Substitutions in a minibinder against a bacterial AsnC/Lrp domain

The target is a bacterial transcription regulator AsnC/Lrp ligand binding domain-containing protein.

Target sequence: MGKEVGYLDNEETKDLKQIAEVFLLINVVSGKEDSVARKLMRVPEIRKVHIVLGGYDLIAVMEVERGFIKPAADKVAEILKAKVRKIAGISHTETLIPVSSKVK

Starting minibinder: MSEEELEREIERLLEELLRLAERGEAASPEAERVRRRVLRLAKELRRRGGRAEEWVLSTYDPDGPEPKVARIRAERAR

In silico complex, binder last:
């Protein structure tokens, strides 16, 4: 071998589980907040759903795999079309994809 | 219902929701009814130009403590 593989190769070779955290801001038909939240929790990419008092009714925390070729935004759009927008009671969604994050 | 009456009723319902959560009943049908009413009244207050404090009314999280009711503070980096 003889390459003296860099001490950070394991970090640079992190597998395909590079995950982007994405937030969905969701309004629902009045009265459907809990039922929509429960249906959203059936979506594998959605990790948690907050019912909130504010300008939106729900905040869904979504995790999507980030690939070298396909941006997270494309993955999110596919999930919304295939899984989220089929849920009755959703009147509006906005998607926030962080450009960068600092986590402590 | 006046704007002030809306604010008071919203506050009363939020306290009831906290009590339900403290008893482990935040996922109960009663808590769901209280959340629904709070959300309806808050939407009406906002239509009139008023503002209710921001709260988390429930958190659905399969891996975390269930469920949460919490007041949201201005600081969001936590």
């Amino acid at each position: 071998m003889g390459k003296e593989v860099g001490y950070l190769d394991n970090e640079e070779t992190k597998d395909l589980k590079q995950i982007a955290e994405v937030f969905l801001l969701i309004n629902v038909v009045s009265g459907k907040e809990d039922s929509v939240a429960r249906k959203l929790m059936r979506v594998p990419e959605i990790r948690k759903v907050h019912i909130v008092l504010g300008g939106y009714d729900l905040i869904a925390v979504m995790e999507v795999e980030r690939g070298f070729i396909k941006p997270a935004a494309d993955k999110v759009a596919e999930i919304l079309k295939a899984k989220v927008r089929k849920i009755a009671g959703i009147s509006h969604t906005e998607t926030l994809i962080p450009v960068s994050s600092k986590v402590k | 219902m006046s704007e002030e009456e809306l604010e008071r009723e919203i506050e009363r319902l939020l306290e009831e929701l906290l009590r339900l959560a403290e008893r482990g009943e935040a996922a109960s049908p009663e808590a769901e009814r209280v959340r629904r009413r709070v959300l309806r009244l808050a939407k009406e207050l906002r239509r009139r130009g008023g503002r209710a404090e921001e709260w988390v009314l429930s958190t659905y999280d399969p891996d975390g403590p269930e469920p949460k009711v919490a007041r949201i503070r201005a600081e969001r980096a936590r």

All structures and binding outcomes described here came from computational prediction, not from measurement.

The first variant, E54->D + V56->L, was predicted to bind far more weakly than the starting design. The binder's loop residue E54 had only grazed target L53, and V56, on the binder's strand, had lain loosely beside target H50, I51 and V52. The variant could not be placed reliably on the target, and such faint original contacts did not explain why.

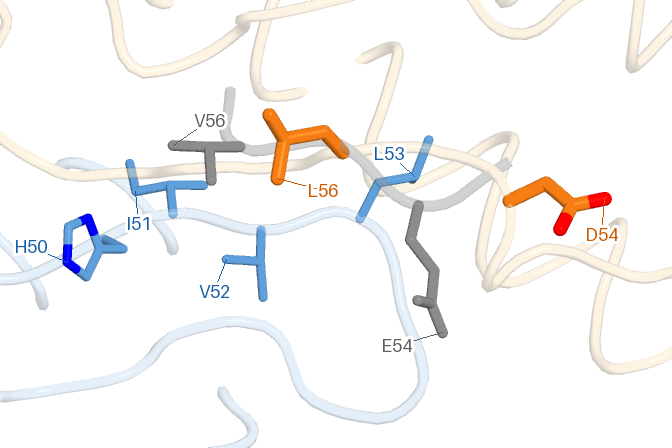
E54->D + V56->L overlaid on the earlier pose near target H50 to L53, with old side chains gray, new ones orange and target residues blue. Each close-up shows one of several predicted models, with close polar atoms joined by dashes; a bond that most other predictions lack is treated as absent in the text.

A42->L + Y60->W was a much poorer predicted binder. A42, in the binder's second helix, had just reached target L53. Y60, on the strand, had hydrogen-bonded to target D34, rested against A37, R38 and M41, and paired its backbone with V49. Both replacements were bulkier and may have crowded the interface, but with no dependable pose, neither could be singled out.

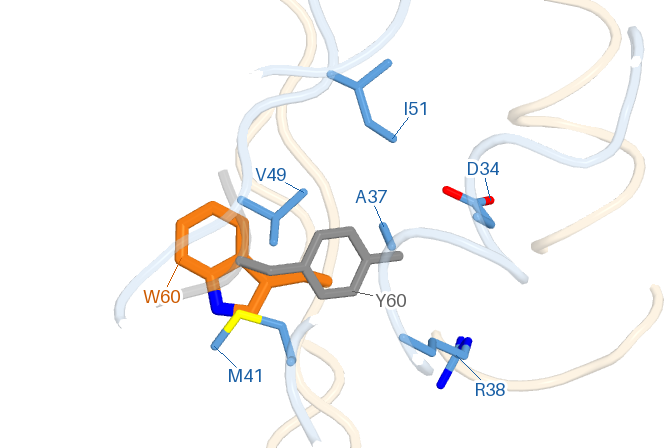
Y60->W among target D34, A37, R38, M41, V49 and I51.

Y60->M alone was expected to reduce affinity sharply, and it left the binding mode uncertain. Methionine is hydrophobic, but it has neither a flat ring to lay against the target's helix nor a hydroxyl to offer target D34.

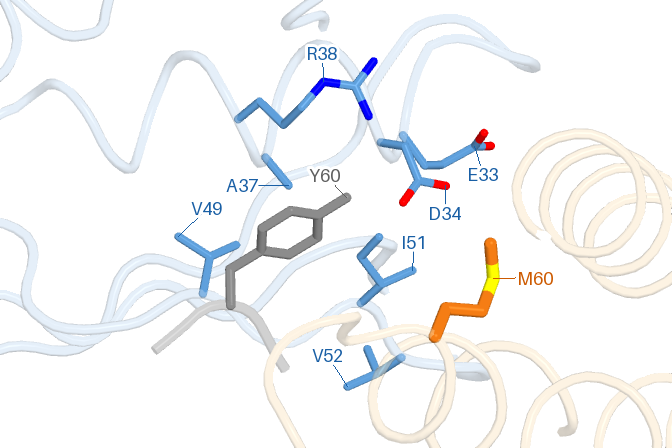
Y60->M overlaid on the earlier pose, near target D34, A37, R38 and V49.

Y60->E was also far inferior by the score, with no settled pose. Glutamate would bring a negative charge close to target D34 and cover A37 and M41 poorly. Together, the replacements at this position suggested that the site suited tyrosine's particular combination of ring and hydrogen-bond donor.

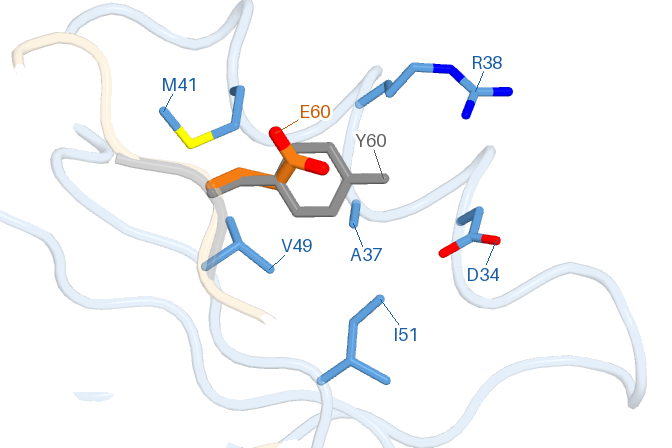
Y60->E with target D34, A37, R38 and M41.

V56->Y + S58->K was expected to be a much weaker binder. Both positions lay on the binder's strand, where S58 had sat against target I51 and formed a backbone hydrogen bond with it. Two long side chains might have disturbed this strand pairing, although the prediction was too uncertain to show how.

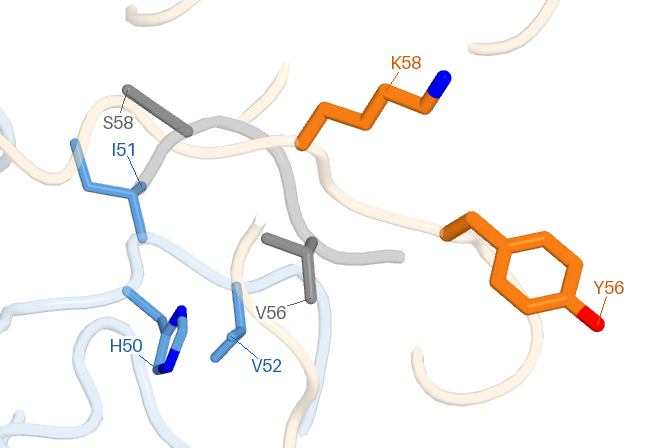
V56->Y + S58->K overlaid on the earlier pose, beside target H50, I51 and V52.

R46->M + E54->Q gave a poorer predicted binder, without a trustworthy pose. R46, in the binder's second helix, had hydrogen-bonded to the backbone of target G54, which a methionine side chain cannot do in the same way. That was a plausible cost, but the accompanying loss of charge at binder position 54 could also have mattered.

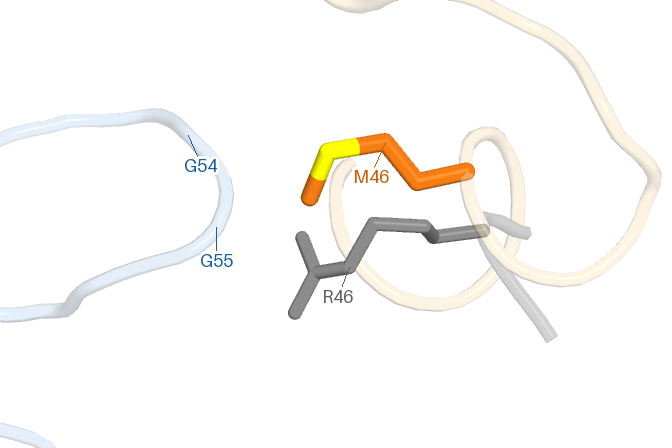
R46->M next to target G54 and G55.

With R35->E, the binder was predicted to bind much more weakly and had no well-defined position. R35, also in the second helix, had made no consistent target contact, so no broken bond accounted for the result. One inference was electrostatic: binder E32 already sat near target D34, and swapping a positive charge for a negative one could have made that neighborhood less favorable.

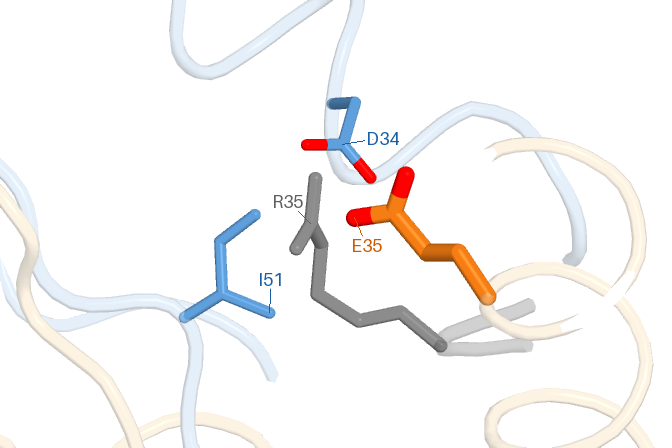
R35->E overlaid on the earlier pose, with target D34 and I51.

S58->Y was expected to enhance affinity greatly, and it became the working design. Tyrosine kept the backbone hydrogen bond to target I51, though it lost serine's close packing there, while binder Y60 gained a hydrogen bond to target R38. The ring itself made no new contact that explained the gain. Tyrosine favors strand conformations more than serine does, so it may have steadied the segment that presented Y60.

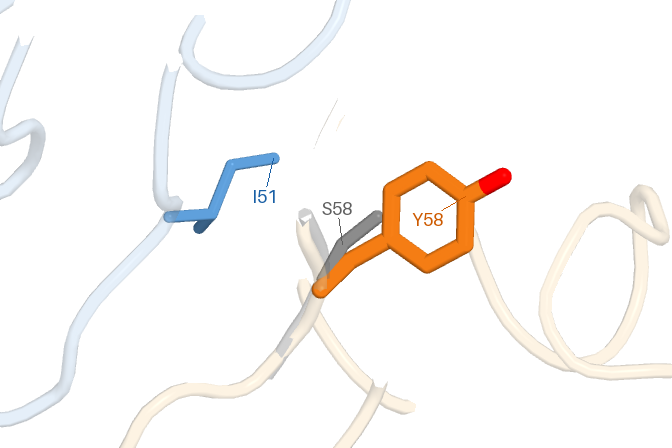
S58->Y beside target I51.

R35->M, made on this new working design, was far inferior by the score and yielded no reliable complex. In the Y58 background, binder R35 had formed a salt bridge with target D34, and neutral methionine could not replace it. With both glutamate and methionine faring badly, a positive charge near D34 looked like the useful feature.

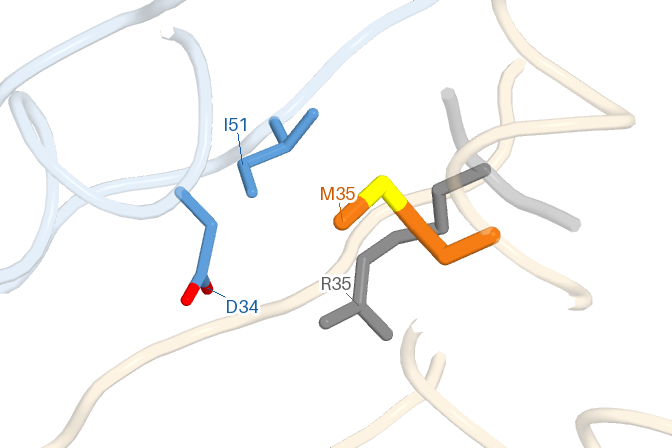
R35->M with target D34 and I51.

E32->D + W55->F was predicted to bind far more weakly. E32, in the binder's second helix, had lain against the like-charged target D34 but also formed a salt bridge with target R38. Binder W55 had touched target L53 and paired with its backbone. A shorter acid might have missed R38, and a smaller ring might have sat differently, but the uncertain pose could not separate these possibilities.

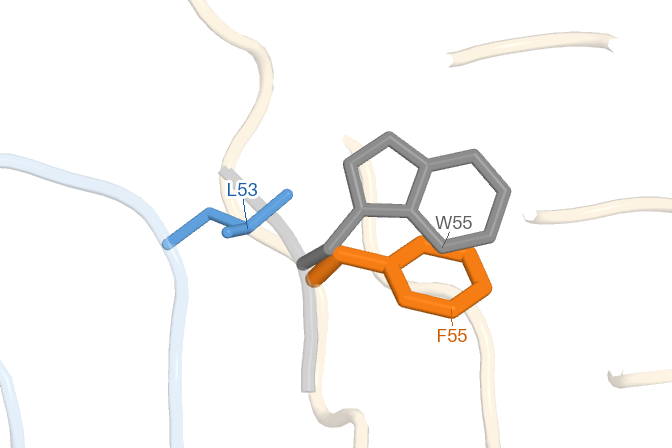
W55->F beside target L53.

T59->Q was expected to reduce affinity substantially. On the binder's strand, threonine had contacted target K48 and H50 and hydrogen-bonded to H50. Glutamine still touched H50 but lost both the hydrogen bond and the K48 contact, and a new contact between binder Y60 and target V49 did not compensate. Threonine's short, branched side chain probably held its hydroxyl at the right distance while also favoring the strand.

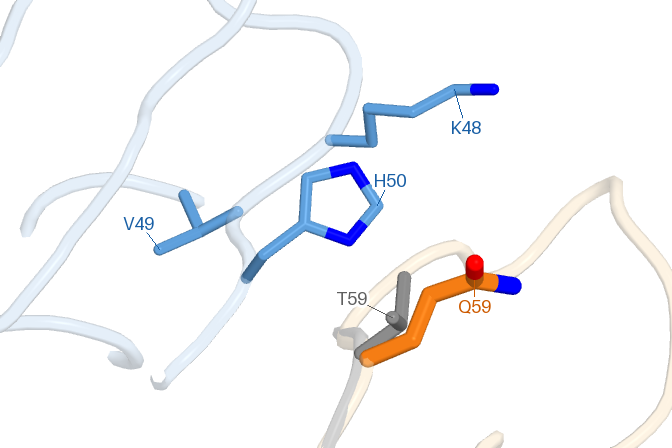
T59->Q with target K48, V49 and H50.

E53->P + E54->D was a poorer predicted binder than the working design. These residues sat in the loop leading into the binder's strand. Before and after, position 53 only brushed target L53, and position 54 brushed target L53 and G54, so the contacts offered no explanation. Every variant that replaced E54 had scored lower, although each had carried a second substitution.

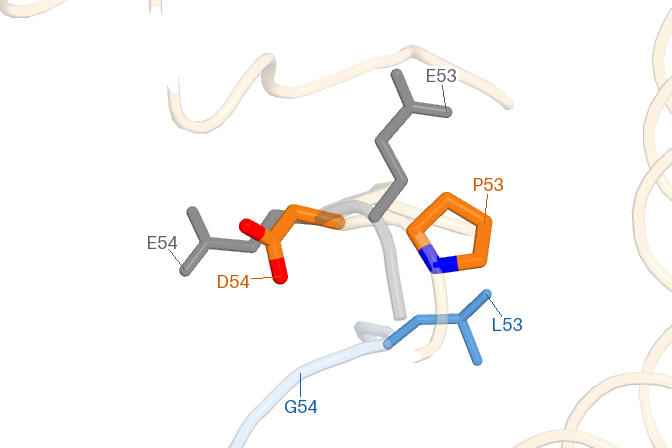
E53->P + E54->D near target L53 and G54.

V56->N was expected to be a weaker binder. Unlike valine, asparagine made close contact with target H50 and hydrogen-bonded to it. Elsewhere, binder R36 gained a salt bridge with target D34, binder L39 met target I51, and binder K43 met target S30, while binder E32 lost its contacts with target D34 and R38. An added hydrogen bond was thus no guarantee of improvement, perhaps because asparagine supports a strand less well than valine.

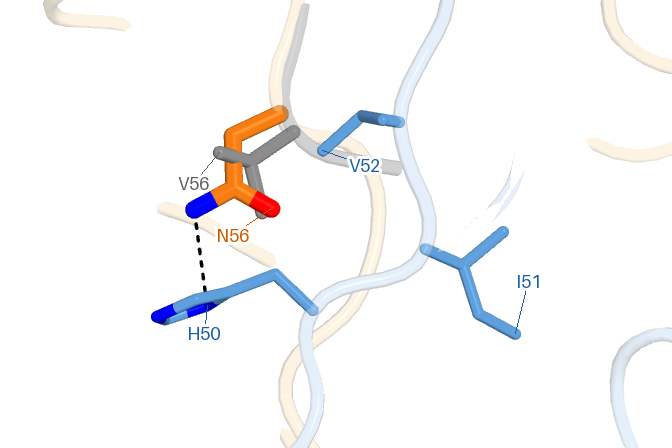
V56->N alongside target H50, I51 and V52.

W55->L + V56->M was expected to reduce affinity heavily, and no convincing pose emerged. It replaced the ring that had rested on target L53, along with the neighboring valine. Both new residues were hydrophobic, so that property alone was apparently not enough in this part of the binder's strand, though the loss could not be assigned to either one.

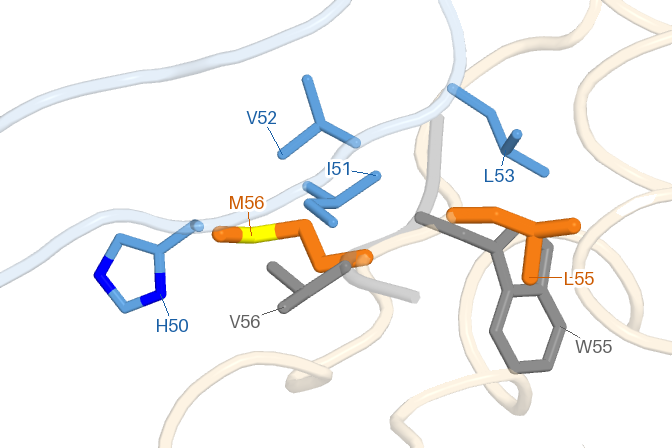
W55->L + V56->M facing target H50 to L53.

V56->P was a far poorer predicted binder, again without a stable placement. Valine had made little direct contact, but it sat between binder W55 and L57, whose backbones bonded to target L53 and I51. Proline lacks a backbone NH and restricts the chain's geometry, so it probably distorted that pairing.

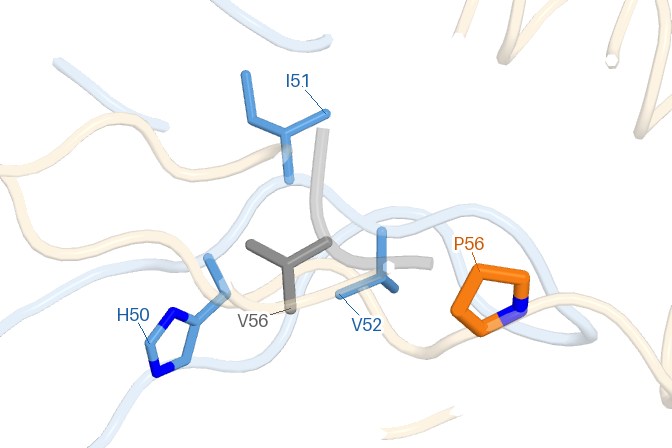
V56->P overlaid on the earlier pose, beside target H50, I51 and V52.

L57->F was predicted to bind much more weakly. The binder's leucine had nestled against target I51 and L53 while hydrogen-bonding to the I51 backbone. The variant's pose was unresolved, but a larger, rigid ring may have been unable to fit that space while keeping the two strands together.

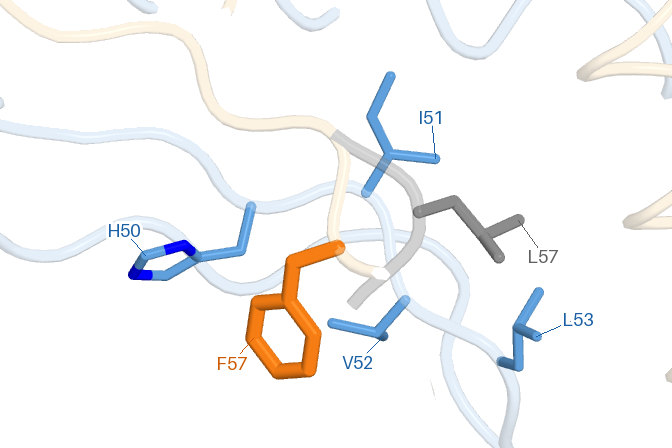
L57->F with target H50, I51, V52 and L53.

L39->D + L57->F likewise scored far below the working design, with no credible pose. L39, in the binder's second helix, had lain against target E33, so aspartate would have put two acids side by side. Since L57->F was already very damaging alone, this variant said little about the separate cost of D39.

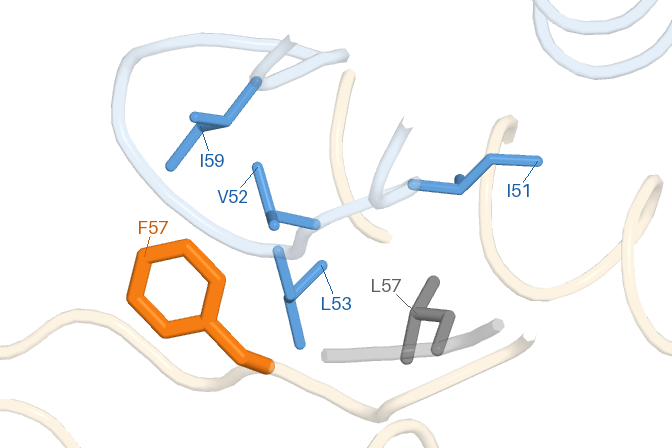
L57->F overlaid on the earlier pose, with target I51, V52, L53 and I59.

E53->P + Y58->V was predicted to bind about as well as the working design, which stayed in place. Valine kept the backbone hydrogen bond to target I51 and added packing against it, while proline remained at the fringe of target L53. Binder A52 and W55 lost their close contact with target L53, and binder Y60 lost its hydrogen bond to target R38. Valine also favors strands, so the result fitted the idea that conformation mattered more than a ring at position 58, although the proline clouded the comparison.

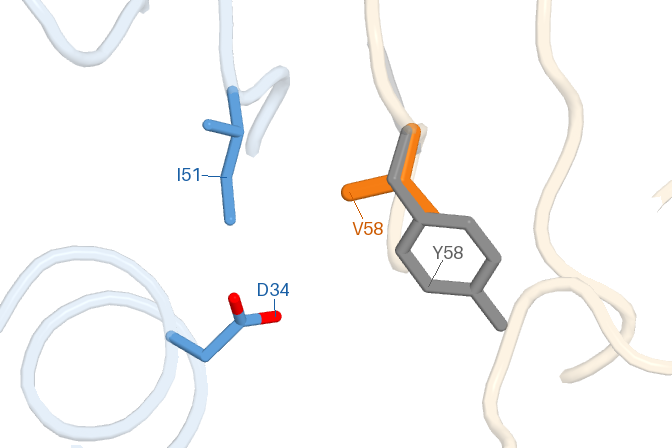
Y58->V with target D34 and I51.

E53->P + W55->A was expected to be a stronger binder and became the working design. Alanine preserved the backbone hydrogen bond to target L53 but gave up tryptophan's packing there, and binder A52 also lost its contact with that leucine. Proline still only skimmed it. Fewer contacts did not explain a better prediction. Proline may have stiffened the loop while alanine relieved crowding, but neither was tested alone.

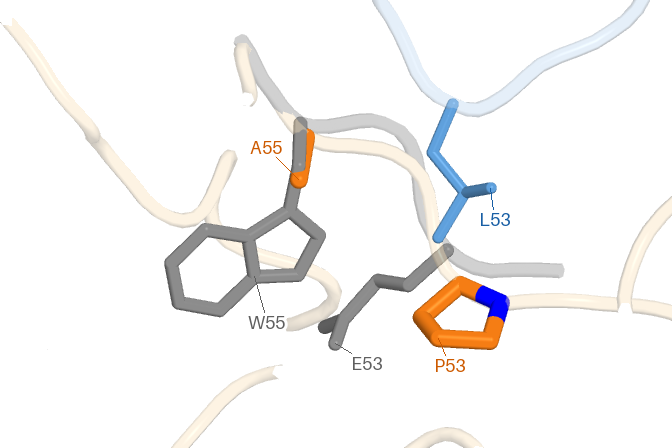
E53->P + W55->A near target L53.

That variant was the best overall, carrying E53->P + W55->A + S58->Y relative to the start. It was far superior to the starting design by the score, and its interface was predicted with confidence.

Final minibinder: MSEEELEREIERLLEELLRLAERGEAASPEAERVRRRVLRLAKELRRRGGRAPEAVLYTYDPDGPEPKVARIRAERAR

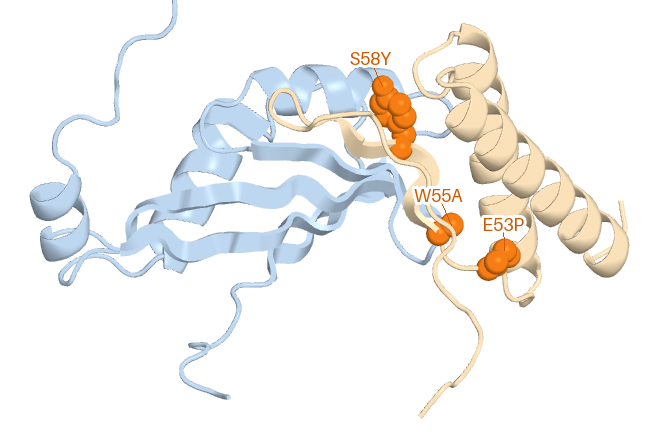
The whole final complex, with the target pale blue, the binder pale orange and the side chains that differ from the start as orange spheres.

For this target, the predictions favor a binder strand that pairs with the backbone of target V49, I51 and L53 through binder positions 60, 57 or 58, and 55. Along that strand, they favor tyrosine at 60 to cover target A37, R38 and M41 and bond to D34 and R38, threonine at 59 for target H50, and leucine at 57 for target I51 and L53. Position 56 did best as valine despite making little contact. Position 58 appears to suit a strand-forming residue such as tyrosine or, alongside P53, valine. With that proline, alanine was enough at 55.

Around the strand, the best model placed binder L14, V38 and A42 against target L53, binder L39 against target E33 and I51, and binder P62 against target M41. Its salt bridges joined binder R35 to target D34, binder E32 to target R38, binder K43 to target E33 and D57, and binder D61 to target K48. Of these residues, only R35 was tested alone.

The predictions argue against removing the positive charge at binder position 35, replacing Y60 or T59, putting phenylalanine at 57, or introducing proline or asparagine at 56. More tentatively, since the evidence came from paired substitutions, they also favor leaving binder E32, R46 and E54 unchanged.